Side-chain edits in a minibinder against nuclear transport factor 2

The target is nuclear transport factor 2 from Hydroidolina.

Target sequence: MDLQTAEAVAIAFCNHYYGMFDTDRSSLASLFYESSLMKFEGDTKIGVEAIMKKLLELPFKVVKHIPTTVDGQPTIDNGVLITVNGQLKTDDDPPHAFSEMFHLKNSGGGWIILNNAFRLSIHNS

Starting binder sequence: SKKERRKRLKKMKKKVRKMFKQTLEVLSKQFGMEFDELYDEFHEEFEEALEEFAEEIADEFEGNFNFQFMLHVAMMLLLKKKVKKLKKARQ

Predicted starting complex, target first:
């Protein structure tokens, strides 16, 4: 996969992923499969069931992702590595900077997330 | 119902038009060309294609993340190819 295609995939994927996350995140289940791995603030979830349980348990009613930087590059396995920085707005809380990563692969006619990592970005670690 | 089908088509077209505009914004930045220039160049062709394939697109569109995502990727790649040709022709 060439760089231009990976960049297009990254931009379009994030637009649709965050749009769906922010409106009905239960609909994201089809993007994960049995060996998909999510690191959420250091907590590891493996597989569709565990990943979706984590996402559905998140303690907010209203959420908005505002990506400011979306980068994509091809991977050796003919997938796409996506890195995102942006702002996360939940309920009436102050916005928080976040970083997120996706490793996507095309699996026989559909794109799936093999790996994901999410963290709130904090200046003083 | 025909009324619900018409509403579904209208909603789908609105979202696909948004994808088109977002694509042109990205390409405007990548190629250093004005958004209005790209819109004027490609808008008519885009609208003709959307109307021609509206029912086929709508049948797959609602609630289908992979279809919407891949439609957007295909649109970006196709328009990028066309913008490259346009820029080269104006040199």
């Amino acid at each position: 996969m060439d760089l231009q295609t990976a960049e297009a995939v990254a931009i379009a994927f994030c637009n649709h992923y965050y749009g769906m996350f922010d409106t009905d995140r239960s609909s994201l289940a089809s993007l994960f499969y049995e060996s998909s791995l999510m690191k959420f603030e250091g907590d590891t979830k493996i597989g569709v069931e565990a990943i979706m349980k984590k996402l559905l348990e998140l303690p907010f009613k209203v959420v908005k992702h505002i990506p400011t930087t979306v980068d994509g590059q091809p991977t050796i396995d003919n997938g796409v590595l996506i890195t995102v920085n942006g702002q996360l707005k939940t309920d009436d809380d102050p916005p928080h900077a976040f970083s997120e990563m996706f490793h996507l692969k095309n699996s026989g006619g559909g794109w799936i997330i093999l790996n994901n990592a999410f963290r709130l970005s904090i200046h003083n670690s | 119902s025909k009324k619900e089908r018409r509403k579904r088509l209208k909603k789908m077209k609105k979202k696909v038009r948004k994808m088109f505009k977002q694509t042109l914004e990205v390409l405007s930045k990548q190629f250093g060309m004005e958004f209005d220039e790209l819109y004027d160049e490609f808008h008519e062709e885009f609208e003709e294609a959307l109307e021609e394939f509206a029912e086929e697109i709508a049948d797959e569109f609602e609630g289908n993340f992979n279809f919407q995502f891949m439609l957007h990727v295909a649109m970006m790649l196709l328009l990028k190819k066309k913008v490259k040709k346009l820029k080269k022709a104006r040199q």

All structures and effects described here come from computation, and none is measured by experiment.

In the first trial, L77N in the binder's third helix is predicted to strongly disfavor binding. L77 rests against T5 and A8 on a target helix, whereas the variant cannot be placed on the target with confidence. Asparagine is shorter and more polar than leucine, and probably makes a poor cover for these small side chains. The starting design remains the baseline, the best design so far.

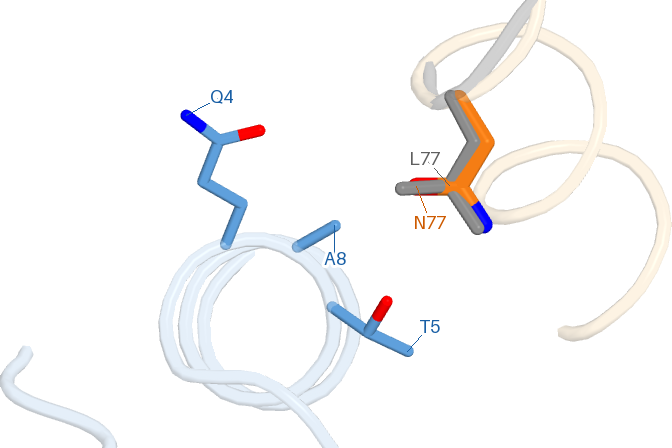
L77N, laid onto the earlier pose near target Q4, T5 and A8, with the old side chain gray, the new one orange and target residues blue. Throughout, dashed lines are the polar contacts of just the one model drawn; the description keeps to bonds found in a majority of the models.

With K80E in place, predicted binding is about the same as for the baseline. The lysine lies against target Q4, and the glutamate forms a hydrogen bond to it instead. An amide can partner either residue, which may explain why reversing the charge matters so little. The edit is not kept.

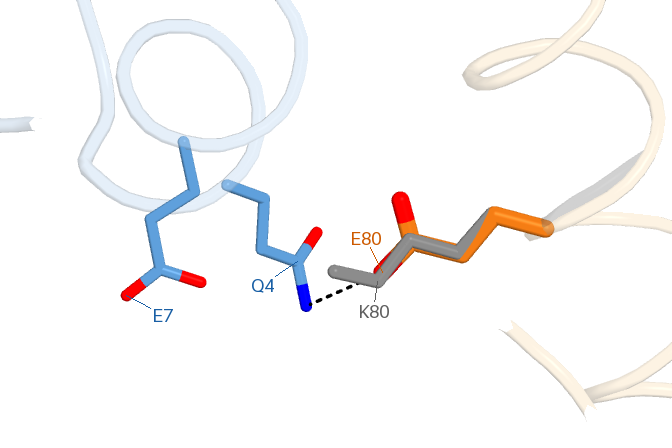
K80E beside target Q4 and E7.

Set against the baseline, M70I gives a tie in predicted binding. Isoleucine, like methionine, lies against W111 on a target strand, and binder H72 gains a contact with target N15. The two nonpolar side chains appear interchangeable here, and methionine stays.

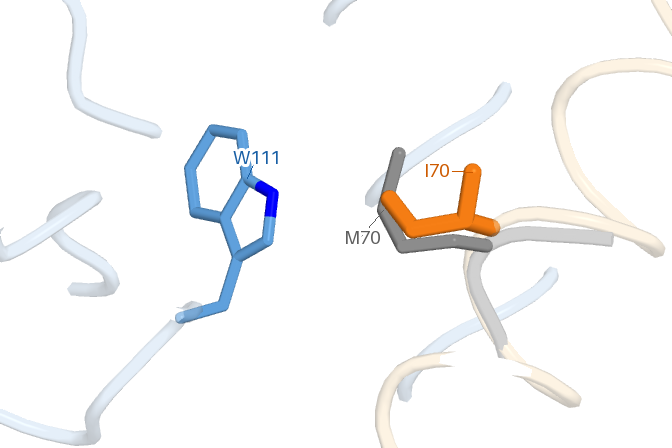
M70I beside target W111.

When Q68R and M70F are made together, predicted binding goes down sharply. Arginine only grazes target H16, as glutamine did, while phenylalanine fails to maintain the methionine's contact with target W111. Binder F65 also loses target Y17, and binder K80 loses target Q4. A rigid ring at position 70 may fit badly, but the two edits cannot be judged separately, and both are discarded.

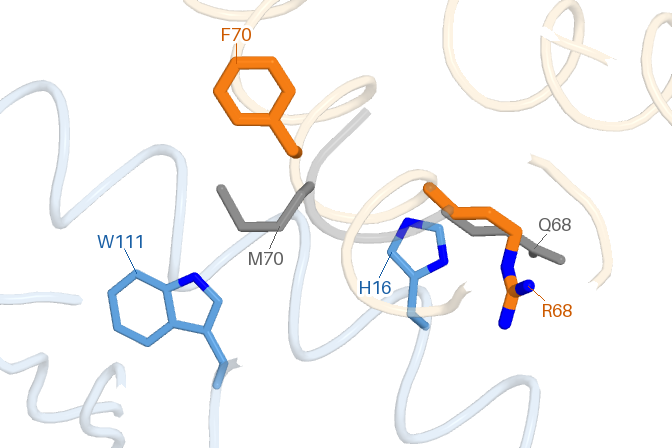
Q68R and M70F with target H16 and W111.

Under F69V, the modelled interface becomes stronger. The phenylalanine reaches target V9, A12, F13 and W111, whereas valine touches only F13 and H16. Binder H72 gains target N15 but stops packing against H16, and binder M70 and L77 lose target W111 and T5, respectively. The contacts alone do not explain the gain, though a smaller hydrophobic side chain may let the helix settle more comfortably. F69V enters the baseline.

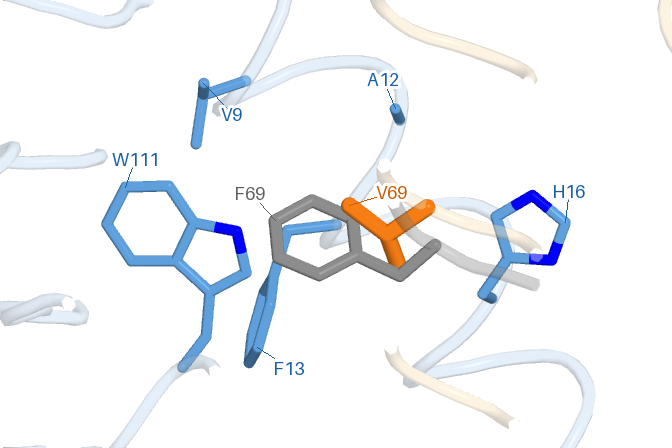
F69V among target V9, A12, F13, H16 and W111.

Carrying V26A, the binder is predicted to bind worse than the baseline. V26, on the binder's first helix, meets target I11, but alanine has no lasting contact with the target. Its single methyl group seems too short to bury this hydrophobic side chain, and valine is retained.

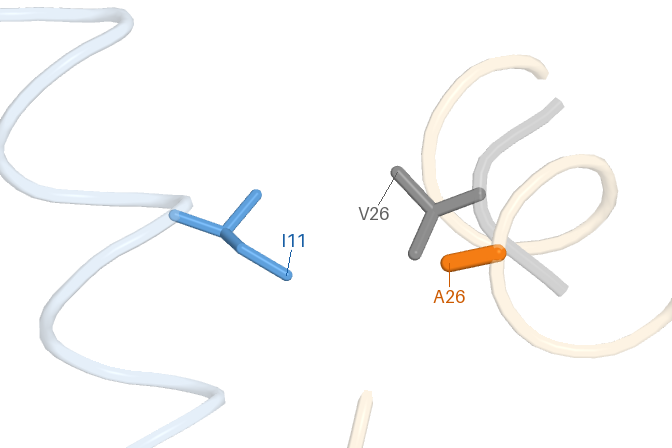
V26A opposite target I11.

V73A, in the binder's third helix, has a neutral influence on predicted binding. Alanine keeps both of the valine's target partners, A8 and V9. Nearby, binder L77 regains target T5 while binder M76 loses target A12. The helices apparently lie close enough here for a methyl group to suffice. The baseline is unchanged.

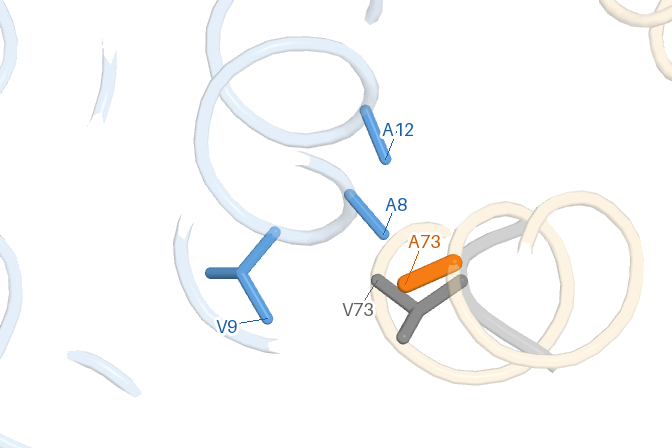
V73A facing target A8, V9 and A12.

With V26I in place, binding is expected to match that of the baseline. Isoleucine meets target I11 just as valine does. Taken with the alanine result, this suggests that the position needs enough nonpolar reach to touch I11 and gains nothing from an additional carbon. Valine stays.

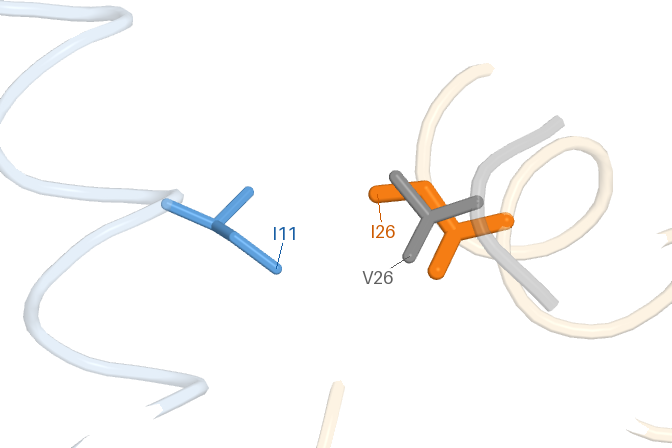
V26I opposite target I11.

Between M76W and the baseline, the predicted advantage goes to the baseline. Methionine covers target A8, I11 and A12, but tryptophan holds only A8 and I11, and binder V26 loses its own contact with target I11. The broad indole may crowd a spot that a flexible methionine can share with the first helix. The edit is dropped.

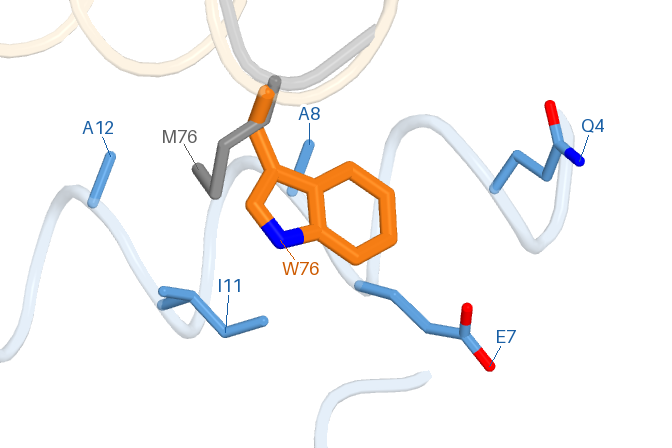
M76W near target Q4, E7, A8, I11 and A12.

With F65V, computed binding goes down. The phenylalanine sits among target F13, H16, Y17, M20 and L31, and valine loses two of these, the aromatic F13 and Y17. Binder N66 gains packing against target W111, but binder V26 loses target I11 and binder M76 loses target A12. This largely hydrophobic site seems to need a large side chain to fill it, so F65 is retained.

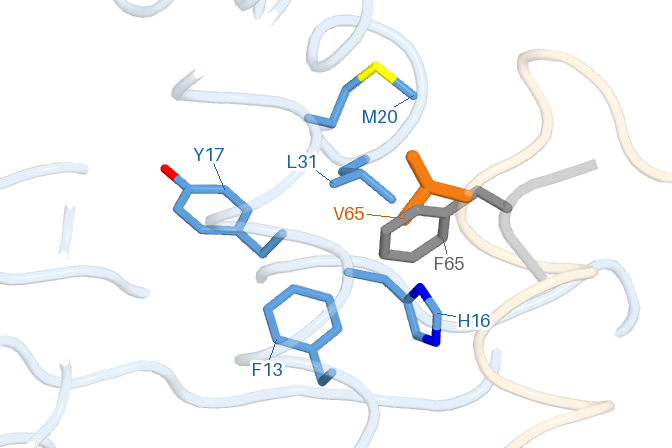
F65V among target F13, H16, Y17, M20 and L31.

Under V69F and L77A together, the interface is predicted to become much weaker. In the baseline, V69 touches target F13 and H16, and L77 touches target Q4 and A8; the variant has no reliable bound arrangement. Because restoring F69 leaves the starting design with only L77A changed, and the starting design does dock, the loss of leucine is probably a major cause. Neither edit is kept.

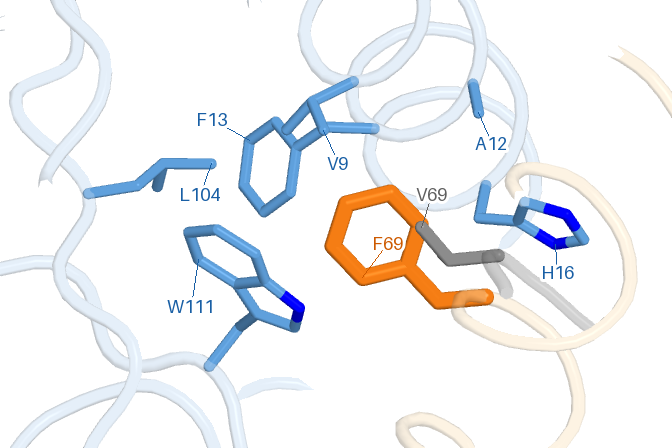
V69F among target V9, A12, F13, H16, L104 and W111.

Carrying V69A, the binder is expected to bind far worse than the baseline. Valine's contacts with target F13 and H16 give way to a complex that cannot be modelled with confidence. Smaller is therefore not always better at this position. Alanine presumably leaves a gap where phenylalanine is too bulky, and valine, which lies between them in size, stays.

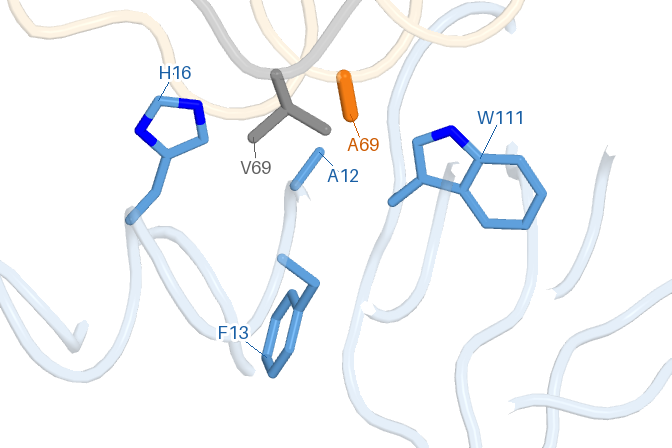
V69A near target A12, F13, H16 and W111.

N66F, also in the third helix, is predicted to disfavor binding greatly. The asparagine lies against G110 in a target loop and forms a hydrogen bond to the backbone of target W111. With phenylalanine, no dependable docking emerges. The ring cannot supply that bond and may also be too large to sit against the loop. The baseline keeps N66.

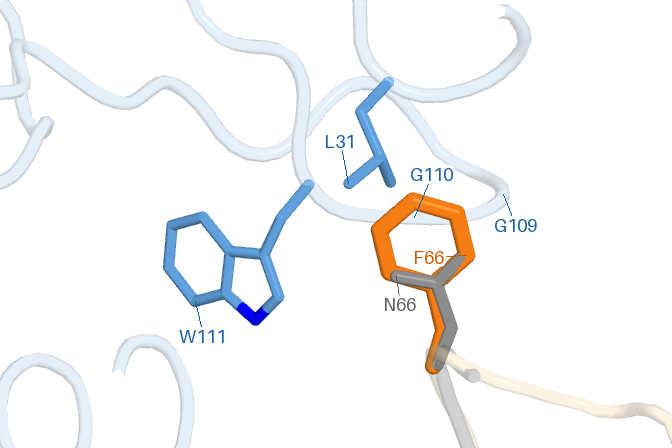
N66F, laid onto the earlier pose near target L31, G109, G110 and W111.

With M70E in place, predicted binding is stronger than for the baseline. The methionine has had no persistent target contact since F69V, whereas glutamate forms a hydrogen bond to target W111, presumably through the indole NH. Binder H72 also packs against target H16 again. A polar partner for the tryptophan seems more useful than an idle nonpolar side chain, and M70E joins F69V in the baseline.

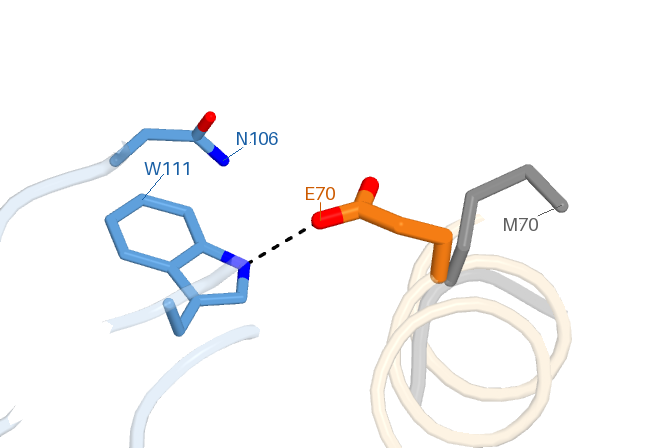
M70E beside target N106 and W111.

Comparing N66M plus Q68T with the baseline gives a large predicted advantage to the baseline. Methionine lies against target G110 and W111 but lacks the asparagine's hydrogen bond to the W111 backbone. Threonine makes fuller contact with target H16 than glutamine does. Loss of the bond would fit the N66F result, although threonine, which is less suited to helices, may share the responsibility. Both edits are discarded.

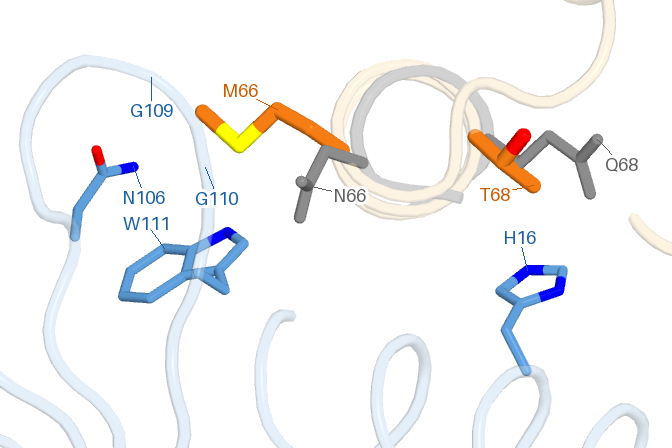
N66M and Q68T with target H16, N106, G109, G110 and W111.

With E70Q, computed binding stays about where it is. Glutamine exchanges the hydrogen bond to target W111 for one to the backbone of target G109, and binder H72 stops packing against target H16. The negative charge thus appears dispensable when the side chain can find another polar partner nearby. Glutamate is retained.

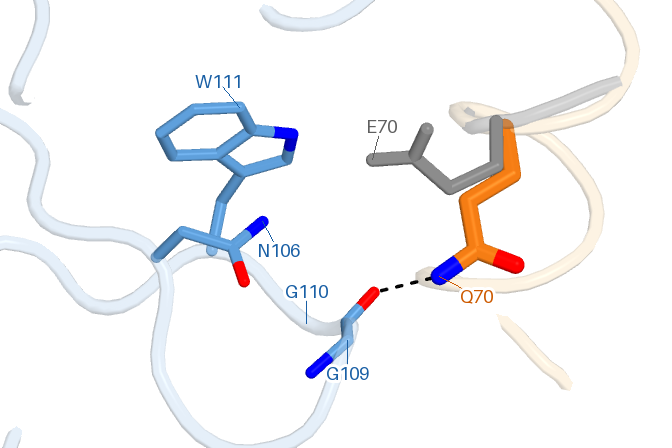
E70Q near target N106, G109, G110 and W111.

Under N66Q and K80Y together, the predicted interface becomes stronger. Glutamine preserves both the contact with target G110 and the hydrogen bond to the target W111 backbone, and its longer side chain also packs against W111. Tyrosine lies against target Q4, where lysine only brushes Q4 and E7, and binder L77 recovers target T5. Either edit could account for the gain, as neither is tested alone. Both enter the baseline.

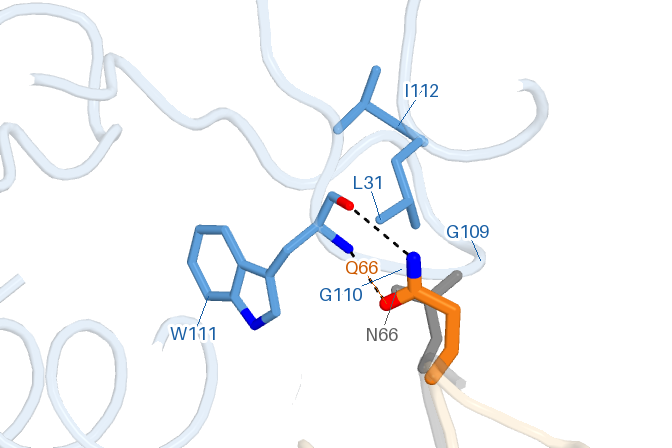
N66Q near target L31, G109, G110, W111 and I112.

Carrying Q22V, the binder is predicted to bind like the baseline. Q22, on the first helix, forms a hydrogen bond to target N15, while valine makes only glancing contact with target I11 and N15. That bond evidently adds little, perhaps because water can replace it. The edit is not kept.

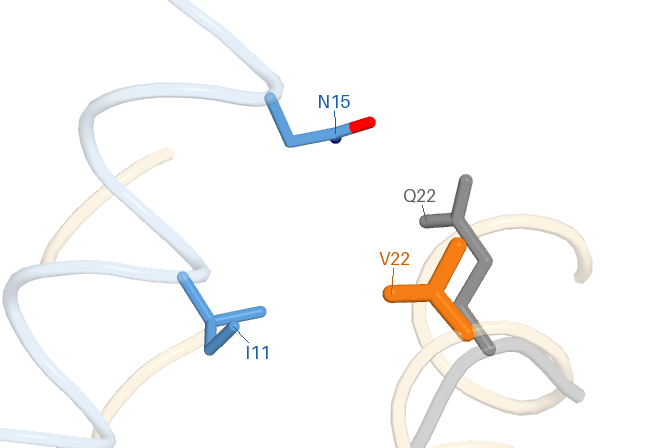
Q22V near target I11 and N15.

V73A, now made in the updated baseline, again has a neutral influence on predicted binding. Alanine maintains the contacts with target A8 and V9, and binder V69 gains one with target A12. The position tolerates either small hydrophobic residue in both backgrounds, and valine stays.

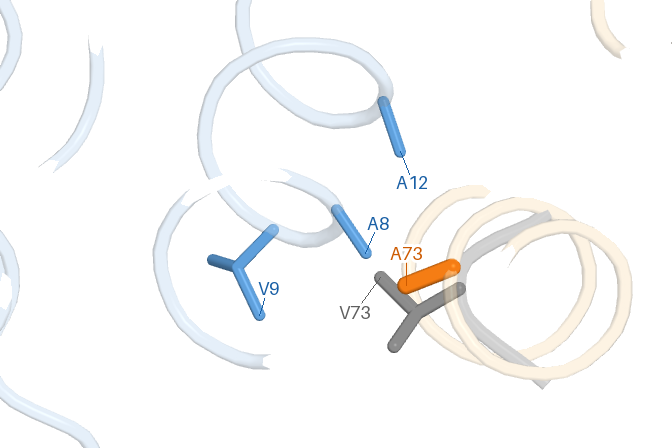
V73A facing target A8, V9 and A12.

The best design overall carries N66Q, F69V, M70E and K80Y. Its modelled interface is a confident one, and it is predicted to bind far better than the starting design.

Final binder sequence: SKKERRKRLKKMKKKVRKMFKQTLEVLSKQFGMEFDELYDEFHEEFEEALEEFAEEIADEFEGNFQFQVELHVAMMLLLYKKVKKLKKARQ

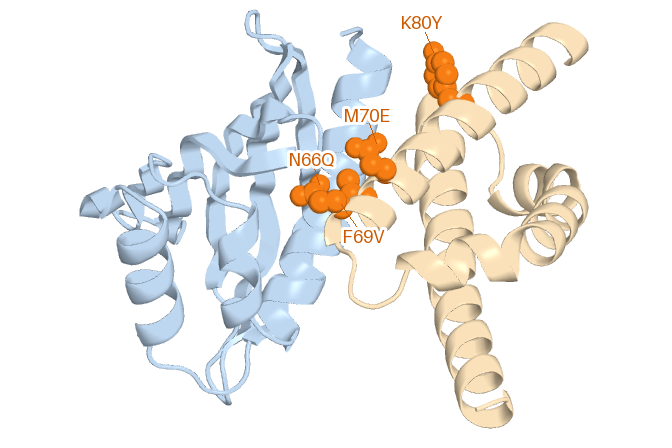
The final complex, with the target pale blue, the binder pale orange and the side chains that differ from the start shown as orange spheres.

Against this target, the predictions favor a binder helix whose hydrophobic side chains are sized to each part of the surface. Binder position 65 does better with a large aromatic than with valine in the site formed by target F13, H16, Y17, M20 and L31. Position 69 prefers valine to either phenylalanine or alanine against target F13 and H16, and position 73 accepts valine or alanine over target A8 and V9. Methionine at 76 and leucine at 77 cover the target helix from Q4 to I11, supported by valine or isoleucine at 26 against target I11. Binder H72, never edited, contacts target A12 and N15 and forms a hydrogen bond to H16.

Around target W111, the predictions favor polar side chains: an amide at binder position 66 that bonds to the backbone, and glutamate or glutamine at 70. Tyrosine at 80 against target Q4 belongs to the best design, though its benefit is not separated from that of Q66, and position 22 tolerates losing its hydrogen bond. The changes to avoid are those that shrink the binder's hydrophobic contacts at 26, 65 or 77, move away from a medium size at 69, put tryptophan at 76, or replace the amide at 66 with a nonpolar group.